# Designing a minibinder against Hsp20

A site built from β-strands and loops poses a double chemical problem: backbone groups need hydrogen-bond partners in precise positions, while side chains need neighbours of suitable shape and charge. On this Hsp20 heat shock protein from Lewinellaceae, aromatic residues lie among acidic and basic ones, and an 87-residue minibinder has to accommodate them all.

Target sequence: MRHHKHRGEGRHHRGPGRRHRGHGRPPHGPRRPKHNVPVNILETETGFEARVFCIGFTKENVKINIVDDMLYISGTRTPVDEYPDFLLQEYPIKSFERWFQLSEKVDQQAVTAAFEDGVLVITAPKVAGAVRPEREITIE

Starting binder: QDYDIADLSPETLARFRAIARLFFAYLSRNRKYEVYSYSATFDDDGAYLDIYVENGRIILELSLELIEENSPEEILERHKRRIEALQ

The predicted pose of the binder on its target:
């Protein structure tokens, strides 16, 4: 039988699965994206800049695609036979895929990217019409 | 079984992307937030659509079974109430 999406018809439910275990900590709480790399996004007057911190990936294993209004960023790791049992893990060790909706202001044909020192820098310029030209209003 | 997102069949990945696009379209039309960032991951527990909004983030956990056995529209309908409750 298909799972209910949780007994989560209430507002207090978080994610499927582990909520069935009764008391104690929530099964996952707010989900940490343990397989997603950190990303910082900045808007400037002329565009947007995204920095994807994917240390440990090579340029050949990182890809960027735009489909419609979506920017897809993916990184592929070399498979391993057995993952380490970390005492603390704050950085992803598996492949990832990150998606962003591009603003209507972005000139998608002008999007570029550079990869240096484990950082993927994506530059998404605004279309010329997104800049507000100065206009003097005629008083009649 | 532990899966890396790179190990998913093209068909399964395309289906997950279709689901995510429907969720994104729904949130964009009905959102009360100014800024969105979306991400998607897979692991041995399922797929996660991680949506960042002005006052926090929304995590939608979708089992691999759910993704493979249901239409994207059915999945969206099942999850709308959770999304609206986070407003």
């Amino acid at each position: 039988m298909r799972h209910h999406k949780h007994r989560g018809e209430g507002r207090h439910h978080r994610g499927p699965g582990r909520r069935h275990r009764g008391h104690g900590r929530p099964p996952h709480g707010p989900r940490r994206p343990k397989h997603n790399v950190p990303v910082n996004i900045l808007e400037t007057e002329t565009g947007f800049e995204a920095r994807v911190f994917c240390i440990g990936f090579t340029k050949e294993n990182v890809k960027i695609n735009i489909v419609d209004d979506m920017l897809y960023i993916s990184g592929t790791r070399t498979p391993v036979d057995e993952y380490p049992d970390f005492l603390l893990q704050e950085y992803p060790i598996k492949s990832f895929e990150r998606w962003f909706q591009l603003s209507e202001k972005v000139d998608q044909q002008a999007v570029t990217a550079a990869f240096e020192d484990g950082v993927l820098v994506i530059t998404a310029p605004k279309v010329a019409g997104a800049v507000r030209p100065e206009r003097e209003i005629t008083i009649e | 079984q532990d899966y890396d997102i790179a190990d998913l069949s093209p068909e399964t990945l395309a289906r997950f992307r279709a689901i995510a696009r429907l969720f994104f379209a729904y949130l964009s039309r009905n959102r009360k937030y100014e800024v969105y960032s979306y991400s998607a991951t897979f692991d041995d527990d399922g797929a996660y659509l991680d949506i960042y909004v002005e006052n926090g983030r929304i995590i939608l956990e979708l089992s691999l079974e759910l993704i493979e056995e249901n239409s994207p529209e059915e999945i969206l309908e099942r999850h709308k109430r959770r999304i609206e409750a986070l407003q």

All structures and binding effects here are predicted by computation, not measured. Mutations are always in the binder, and each variant is compared with the working design, the best so far. Initially, the binder's first strand pairs with target Glu97 and Trp99, and its first helix lies alongside.

## A20W + R31K + A40H

Helical Ala20 touches target Trp99, the binder's loop residue Arg31 has no steady partner, and Ala40 pairs with the backbone of target Glu97. What follows from enlarging both alanines and swapping the basic residue?

The modelled interaction gets weaker, and no reliable pose emerges. Crowding is possible, but the mutations cannot be separated.

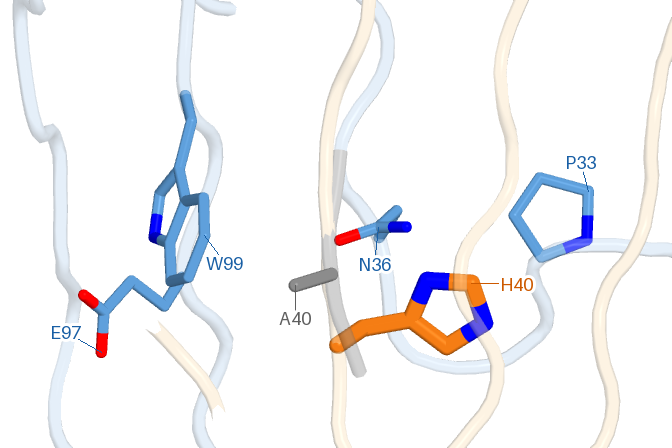
A40H on the earlier pose near target Pro33, Asn36, Glu97 and Trp99, with old side chains gray, new ones orange and target residues blue. In every panel, a dashed line is a polar contact in that particular model; the text counts only contacts that most of the models share.

## S28G + I59K

Ser28 in the first helix grazes target Gln101, while Ile59 in the third strand has no steady contact. How do glycine and lysine fare?

The modelled interaction hardly changes, so the starting design stays. Neither newcomer finds a partner. Elsewhere, binder Asp4 gains a hydrogen bond to target Tyr83, perhaps offsetting a lost salt bridge to target Arg31.

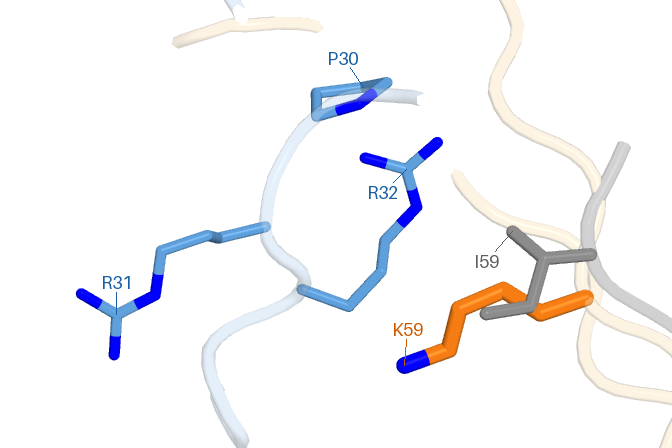
I59K near target Pro30, Arg31 and Arg32.

## D4I + D45K + D50N

In the binder's loops, Asp4 hydrogen-bonds to target Ser95 and Asp45 forms a salt bridge with target Arg31. Strand residue Asp50 brushes target Pro33. What happens without these acids?

A weaker modelled interaction results, with no dependable pose. Losing negative charge beside a basic region is a plausible cause.

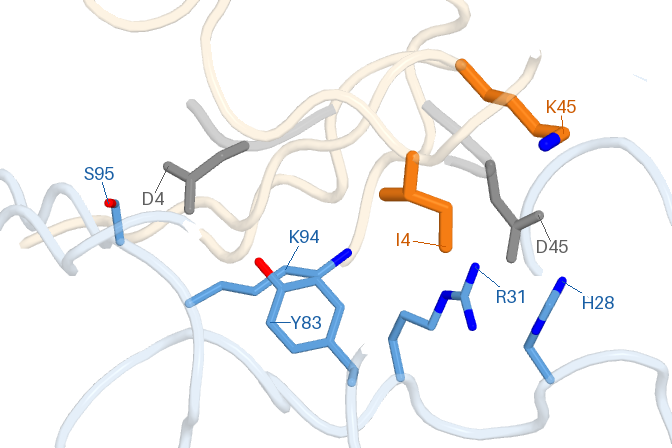
D4I + D45K on the earlier pose, near target Arg31, Lys94 and Ser95.

## F24I + R78Q

Phe24 in the first helix rests against target Met70 and Gln101; Arg78 in the third helix has no steady partner. Does replacing them matter?

The modelled interaction stays about level, and neither mutation is kept. Ile24 only skims the same residues, suggesting that this ring is dispensable in the starting design.

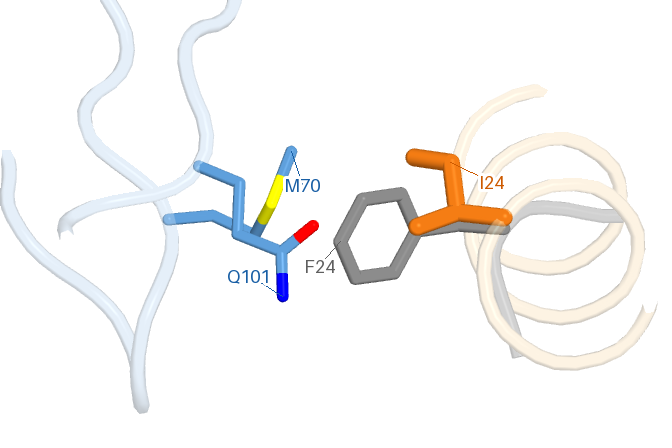
F24I beside target Met70 and Gln101, with the old binder on the new pose.

## I5L + A40M

Ile5 in the N-terminal loop touches target Ser95, and Ala40 meets target Glu97 through its backbone. What do a differently branched and a longer side chain do?

The modelled interaction gets much stronger, and this becomes the working design. Leu5 spans target Ser95, Phe96 and Glu97, while Met40 adds side-chain contact with Glu97. As the pose shifts, binder Tyr36 pairs with target Gln101. Fuller packing beside a longer strand pairing probably explains the pair's gain.

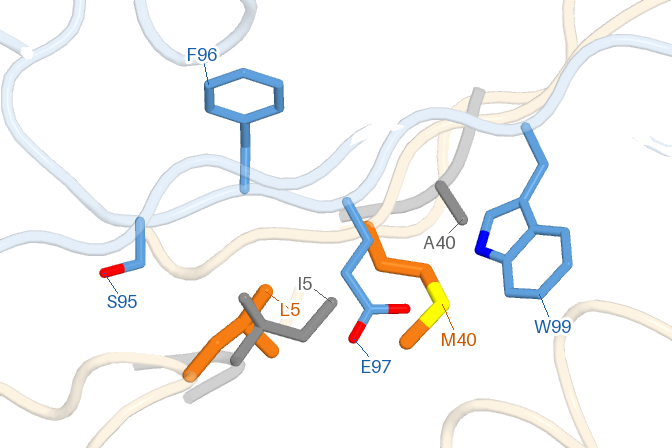
I5L + A40M with target Ser95, Phe96, Glu97 and Trp99.

## T41I + I59L

Thr41 in the first strand touches target His35 and Phe96 and hydrogen-bonds to the Ser95 backbone. Ile59 lacks a partner. How does this more hydrophobic pair compare?

It makes the modelled interaction far weaker. Both new residues touch target Pro33, and Ile41 also meets Asn36, but the threonine's contacts vanish. Its hydroxyl may help position the strand.

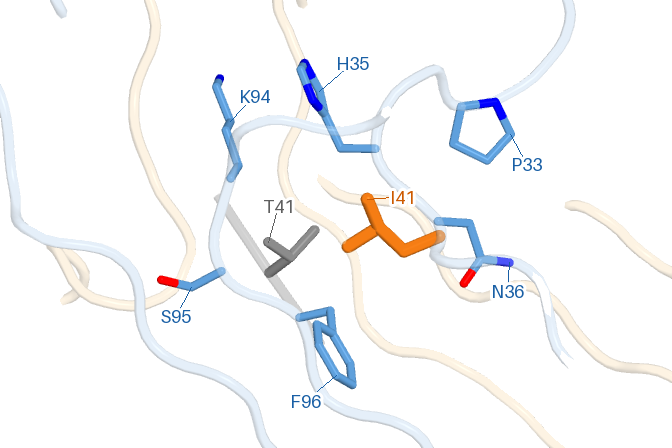
T41I among target Pro33, His35, Asn36, Ser95 and Phe96.

## L5F + D44S

Leu5 covers target Ser95 to Glu97, and loop residue Asp44 forms a salt bridge with target Lys34. What comes of adding a ring and removing a charge?

The modelled interaction weakens sharply. Phe5 reaches the same residues, whereas Ser44 loses its partner. Either the missing salt bridge or the ring's bulk could be responsible.

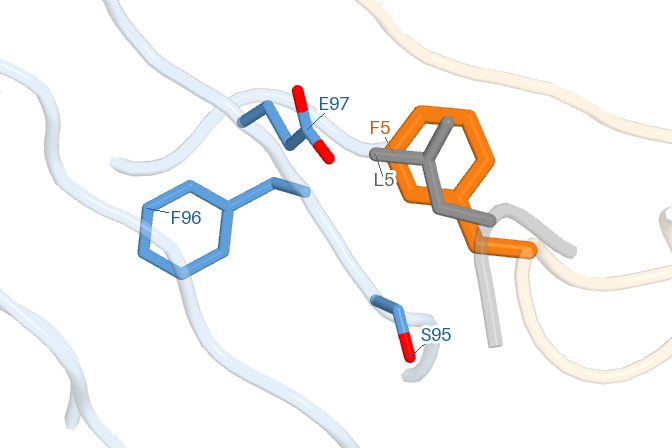
L5F against target Ser95, Phe96 and Glu97.

## S37M + Y38I + Y48F

In the first strand, Ser37 hydrogen-bonds to target Arg98 and Trp99, and Tyr38 lies against target Met70 and Trp99. Tyr48 in the second touches target His35. What is the effect of removing three hydroxyls?

The modelled interaction gets much weaker. Met37 packs without hydrogen-bonding, Ile38 retains only backbone pairing, and Phe48 moves to target Pro33. Nonpolar contact apparently cannot replace what is lost.

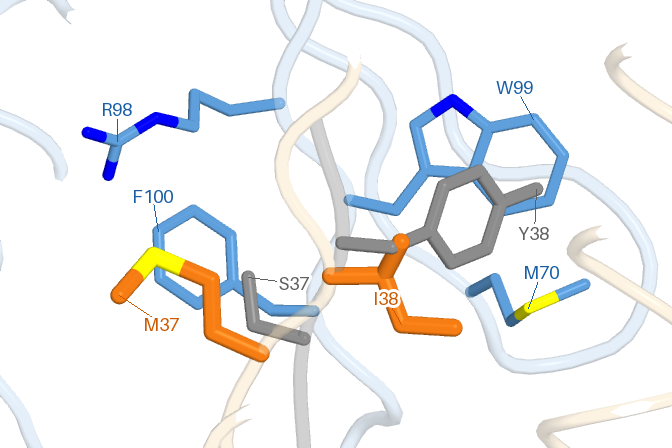
S37M + Y38I with target Met70, Arg98, Trp99 and Phe100.

## S39E + Y48L

Ser39 in the first strand hydrogen-bonds to target Asn36 and touches Arg98, while Tyr48 meets target His35. How do glutamate and leucine compare?

A far weaker modelled interaction follows, without a trustworthy pose. Glutamate may be too long despite the nearby arginine, though losing the tyrosine could also matter.

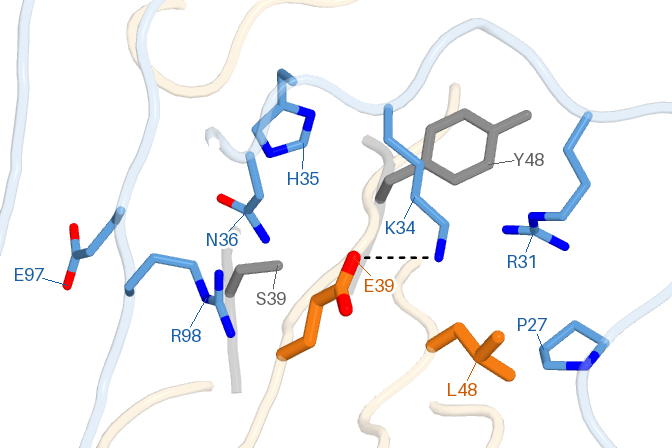
S39E + Y48L near target His35, Asn36 and Arg98.

## R29E + M40A

Helical Arg29 has no steady contact, and Met40 lies against target Glu97. What if the charge is reversed and the alanine restored?

The modelled interaction loses a great deal of strength. Ala40 keeps its backbone bond but touches target Trp99 instead. This supports a role for methionine, although the contactless Glu29 might contribute to the loss.

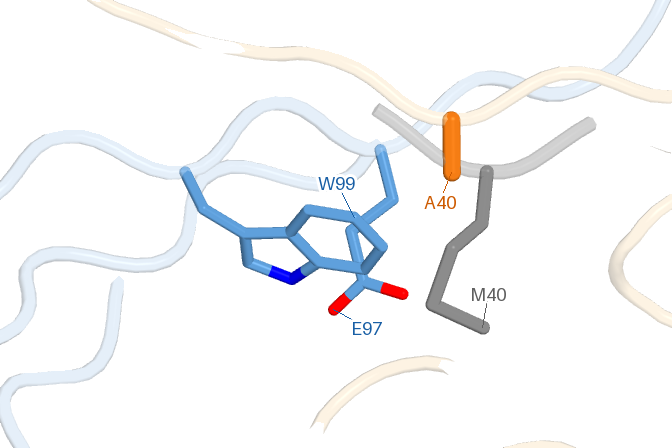
M40A beside target Glu97 and Trp99.

## Y36S + D43S

At opposite ends of the first strand, Tyr36 pairs with the backbone of target Gln101 and Asp43 touches target His35. What do two serines do?

They leave the modelled interaction much weaker and the pose uncertain. Serine favors strands less than tyrosine does, so the pairing may fray.

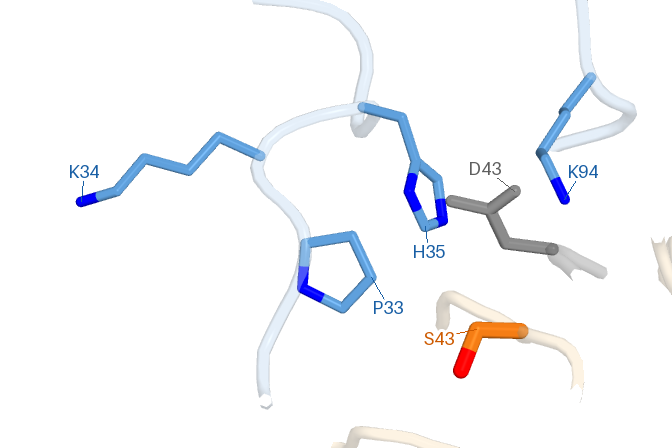
D43S near target Pro33, Lys34, His35 and Lys94.

## M40F + R82L

Met40 contacts target Glu97 through both backbone and side chain; Arg82 in the third helix has no partner. How do phenylalanine and leucine fare?

The modelled interaction becomes far weaker. Phe40 preserves both contacts and Leu82 makes none, but binder Asp2 leaves target Tyr83 and binder Thr41 leaves Phe96. A rigid ring may fit less readily than flexible methionine.

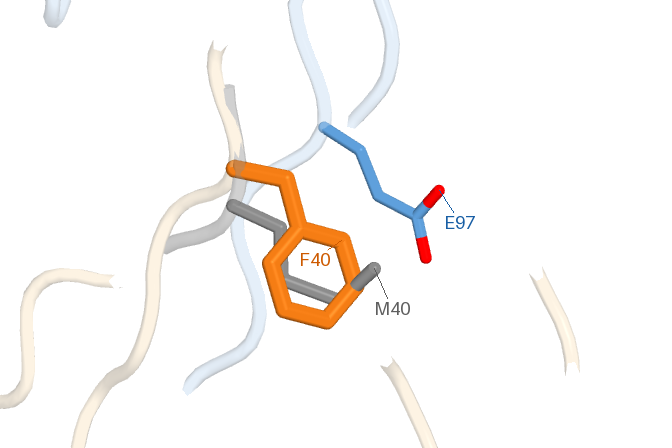
M40F beside target Glu97, with the old binder on the new pose.

## Y36L + D43S

Tyr36 pairs with target Gln101, and Asp43 touches target His35. What happens with leucine at one end of the strand and serine at the other?

Much of the modelled interaction's strength goes. Both newcomers merely graze their partners, and the backbone bond to Gln101 disappears. Position 36 may need a ring, but both variants testing it also carry D43S.

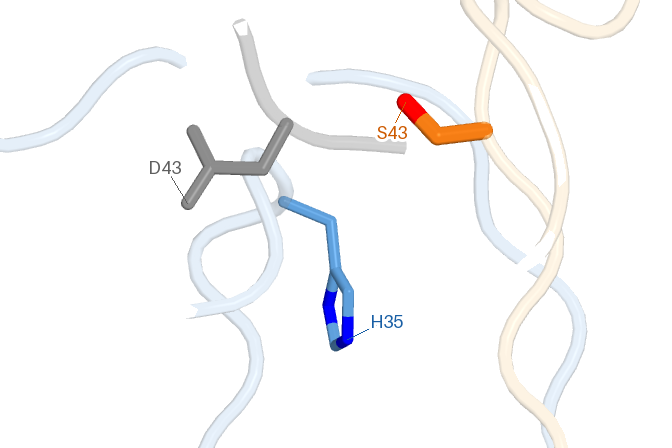
D43S beside target His35, with the old binder on the new pose.

## D2S + A6I + S37G

In the N-terminal loop, Asp2 hydrogen-bonds to target Tyr83 and Ala6 brushes target Thr76 and Ser95. Ser37 bonds to target Arg98 and Trp99. What does exchanging polar groups for bulk achieve?

The modelled interaction weakens greatly. Ile6 packs against target Thr76 and Pro79, but Ser2 and Gly37 lose the hydrogen bonds, which probably count for more.

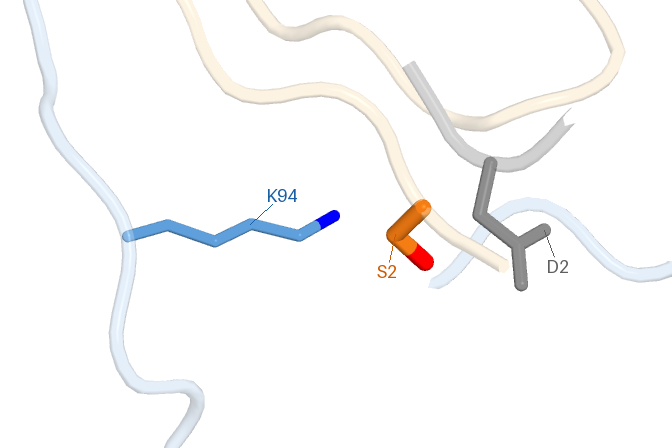
D2S near target Lys94, with the old binder on the new pose.

## Y36F + F42I + I59V

Tyr36 pairs with target Gln101, Phe42 on the same strand skims target His35, Lys94 and Ser95, and Ile59 has no partner. What does trimming all three do?

The modelled interaction gets stronger, making this the working design. Phe36 keeps the pairing, Ile42 gains a backbone hydrogen bond to target Lys94, and Val59 grazes target Arg31. Binder Asp2 and Asp4 now engage target Arg77. Strand-favoring isoleucine may help seat this end, though no mutation is tested alone.

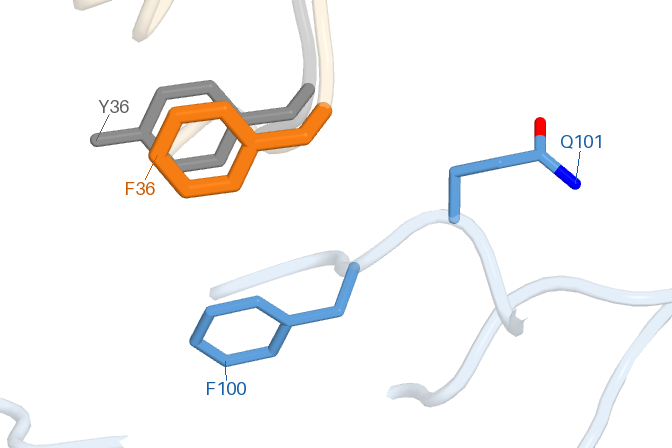
Y36F beside target Phe100 and Gln101.

## Q1F + R17Y + Y38F

Terminal Gln1 has no steady contact. Helical Arg17 hydrogen-bonds to target Tyr72 and forms a salt bridge with Glu97, while Tyr38 pairs with and touches target Trp99. How do these aromatic substitutions fare?

A weaker modelled interaction is the result. Phe1 finds no partner, and Phe38 keeps its pairing. Tyr17 hydrogen-bonds to target Glu97 and touches Trp99, but the lost charge pair may outweigh that.

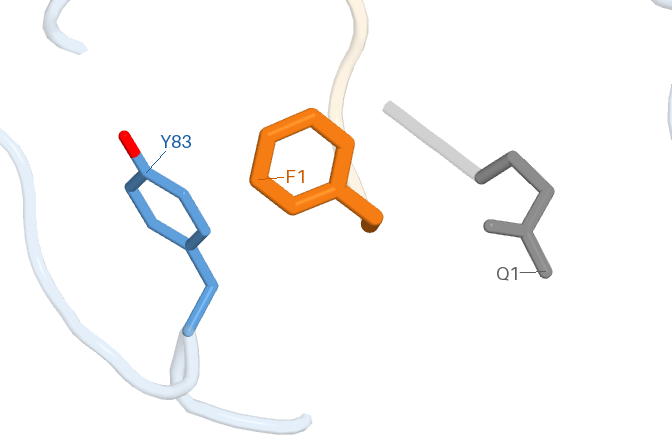
Q1F near target Tyr83, with the old binder on the new pose.

## D4S + L13F + I42A

Asp4 forms salt bridges with target Arg77 and Lys94 and hydrogen bonds with Ser95. Helical Leu13 brushes target Glu97, and Ile42 bonds to target Lys94. What follows from shrinking two and enlarging one?

The modelled interaction gets far weaker, and the binder adopts a different pose. Ser4 touches target Glu97, Phe13 meets Trp99 and Ala42 has no partner. Losing the attachments around Lys94 probably lets the binder move.

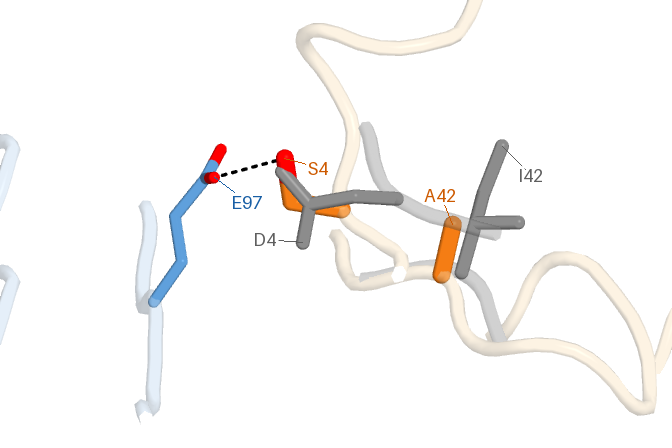
D4S + I42A near target Glu97, with the old binder on the new pose.

## S28K + E54P

Neither helical Ser28 nor loop residue Glu54 steadily touches the target. Do lysine and proline make a difference?

The modelled interaction is essentially unchanged, so the working design stands. Pro54 makes no contact, and Lys28 hydrogen-bonds to target Gln101, a bond perhaps too exposed to water to add much.

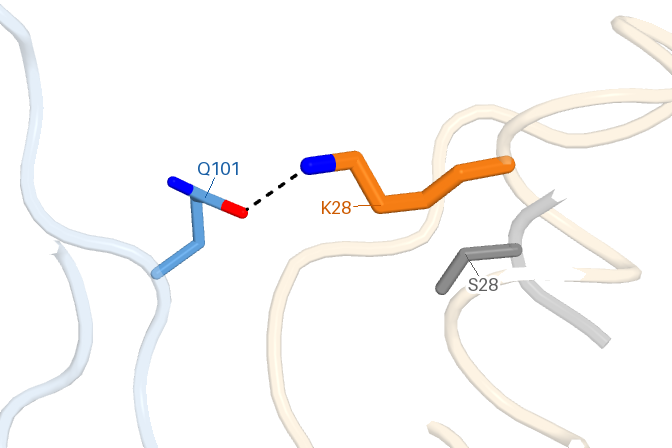
S28K beside target Gln101.

## D4E + Y38F + I42K

Asp4 engages target Arg77, Lys94 and Ser95, Tyr38 lies against target Trp99, and Ile42 bonds to target Lys94. What do two conservative swaps and an added charge do?

They weaken the modelled interaction greatly. Phe38 still pairs and packs, but Glu4 loses all steady contact and Lys42 only grazes target Lys94. Aspartate's length may matter as much as its charge, and the two lysines may repel.

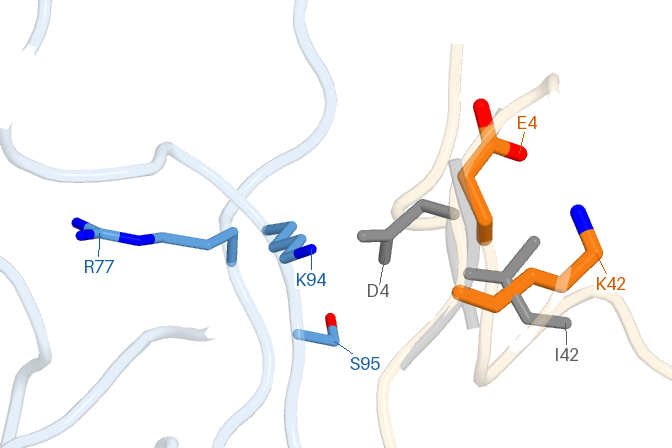
D4E + I42K near target Arg77, Lys94 and Ser95.

## What this target wants

The best design carries I5L + Y36F + A40M + F42I + I59V. Its modelled interaction is far stronger than the starting binder's, and its interface is confidently predicted.

Final binder: QDYDLADLSPETLARFRAIARLFFAYLSRNRKYEVFSYSMTIDDDGAYLDIYVENGRIVLELSLELIEENSPEEILERHKRRIEALQ

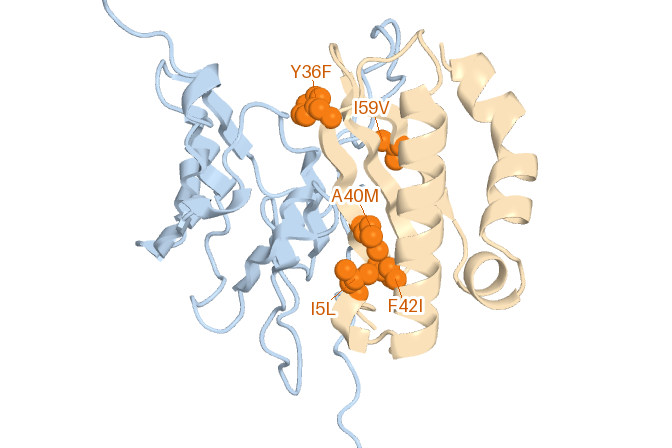
The final complex, with the target pale blue, the binder pale orange and side chains that differ from the start as orange spheres.

The predictions favor a binder strand, positions 36 to 42, running along target Lys94 to Gln101. Because mutations come in groups, individual preferences remain inferences. They point to an aromatic residue at 36, tyrosine at 38, flexible methionine at 40 and isoleucine at 42, with small hydroxyl residues at 37, 39 and 41 bonding to target Arg98, Asn36 and His35, respectively.

Beside this strand, the predictions favor aspartates at binder positions 2 and 4 facing target Arg77 and Lys94, leucine at 5 covering target Ser95 to Glu97, and arginine at 17 opposite target Glu97. Binder positions 28 and 54 appear tolerant. The changes to avoid are removing the N-terminal acids, lengthening Asp4, placing positive charge near target Lys94, and trading the strand's small hydrogen-bonding side chains for bulk.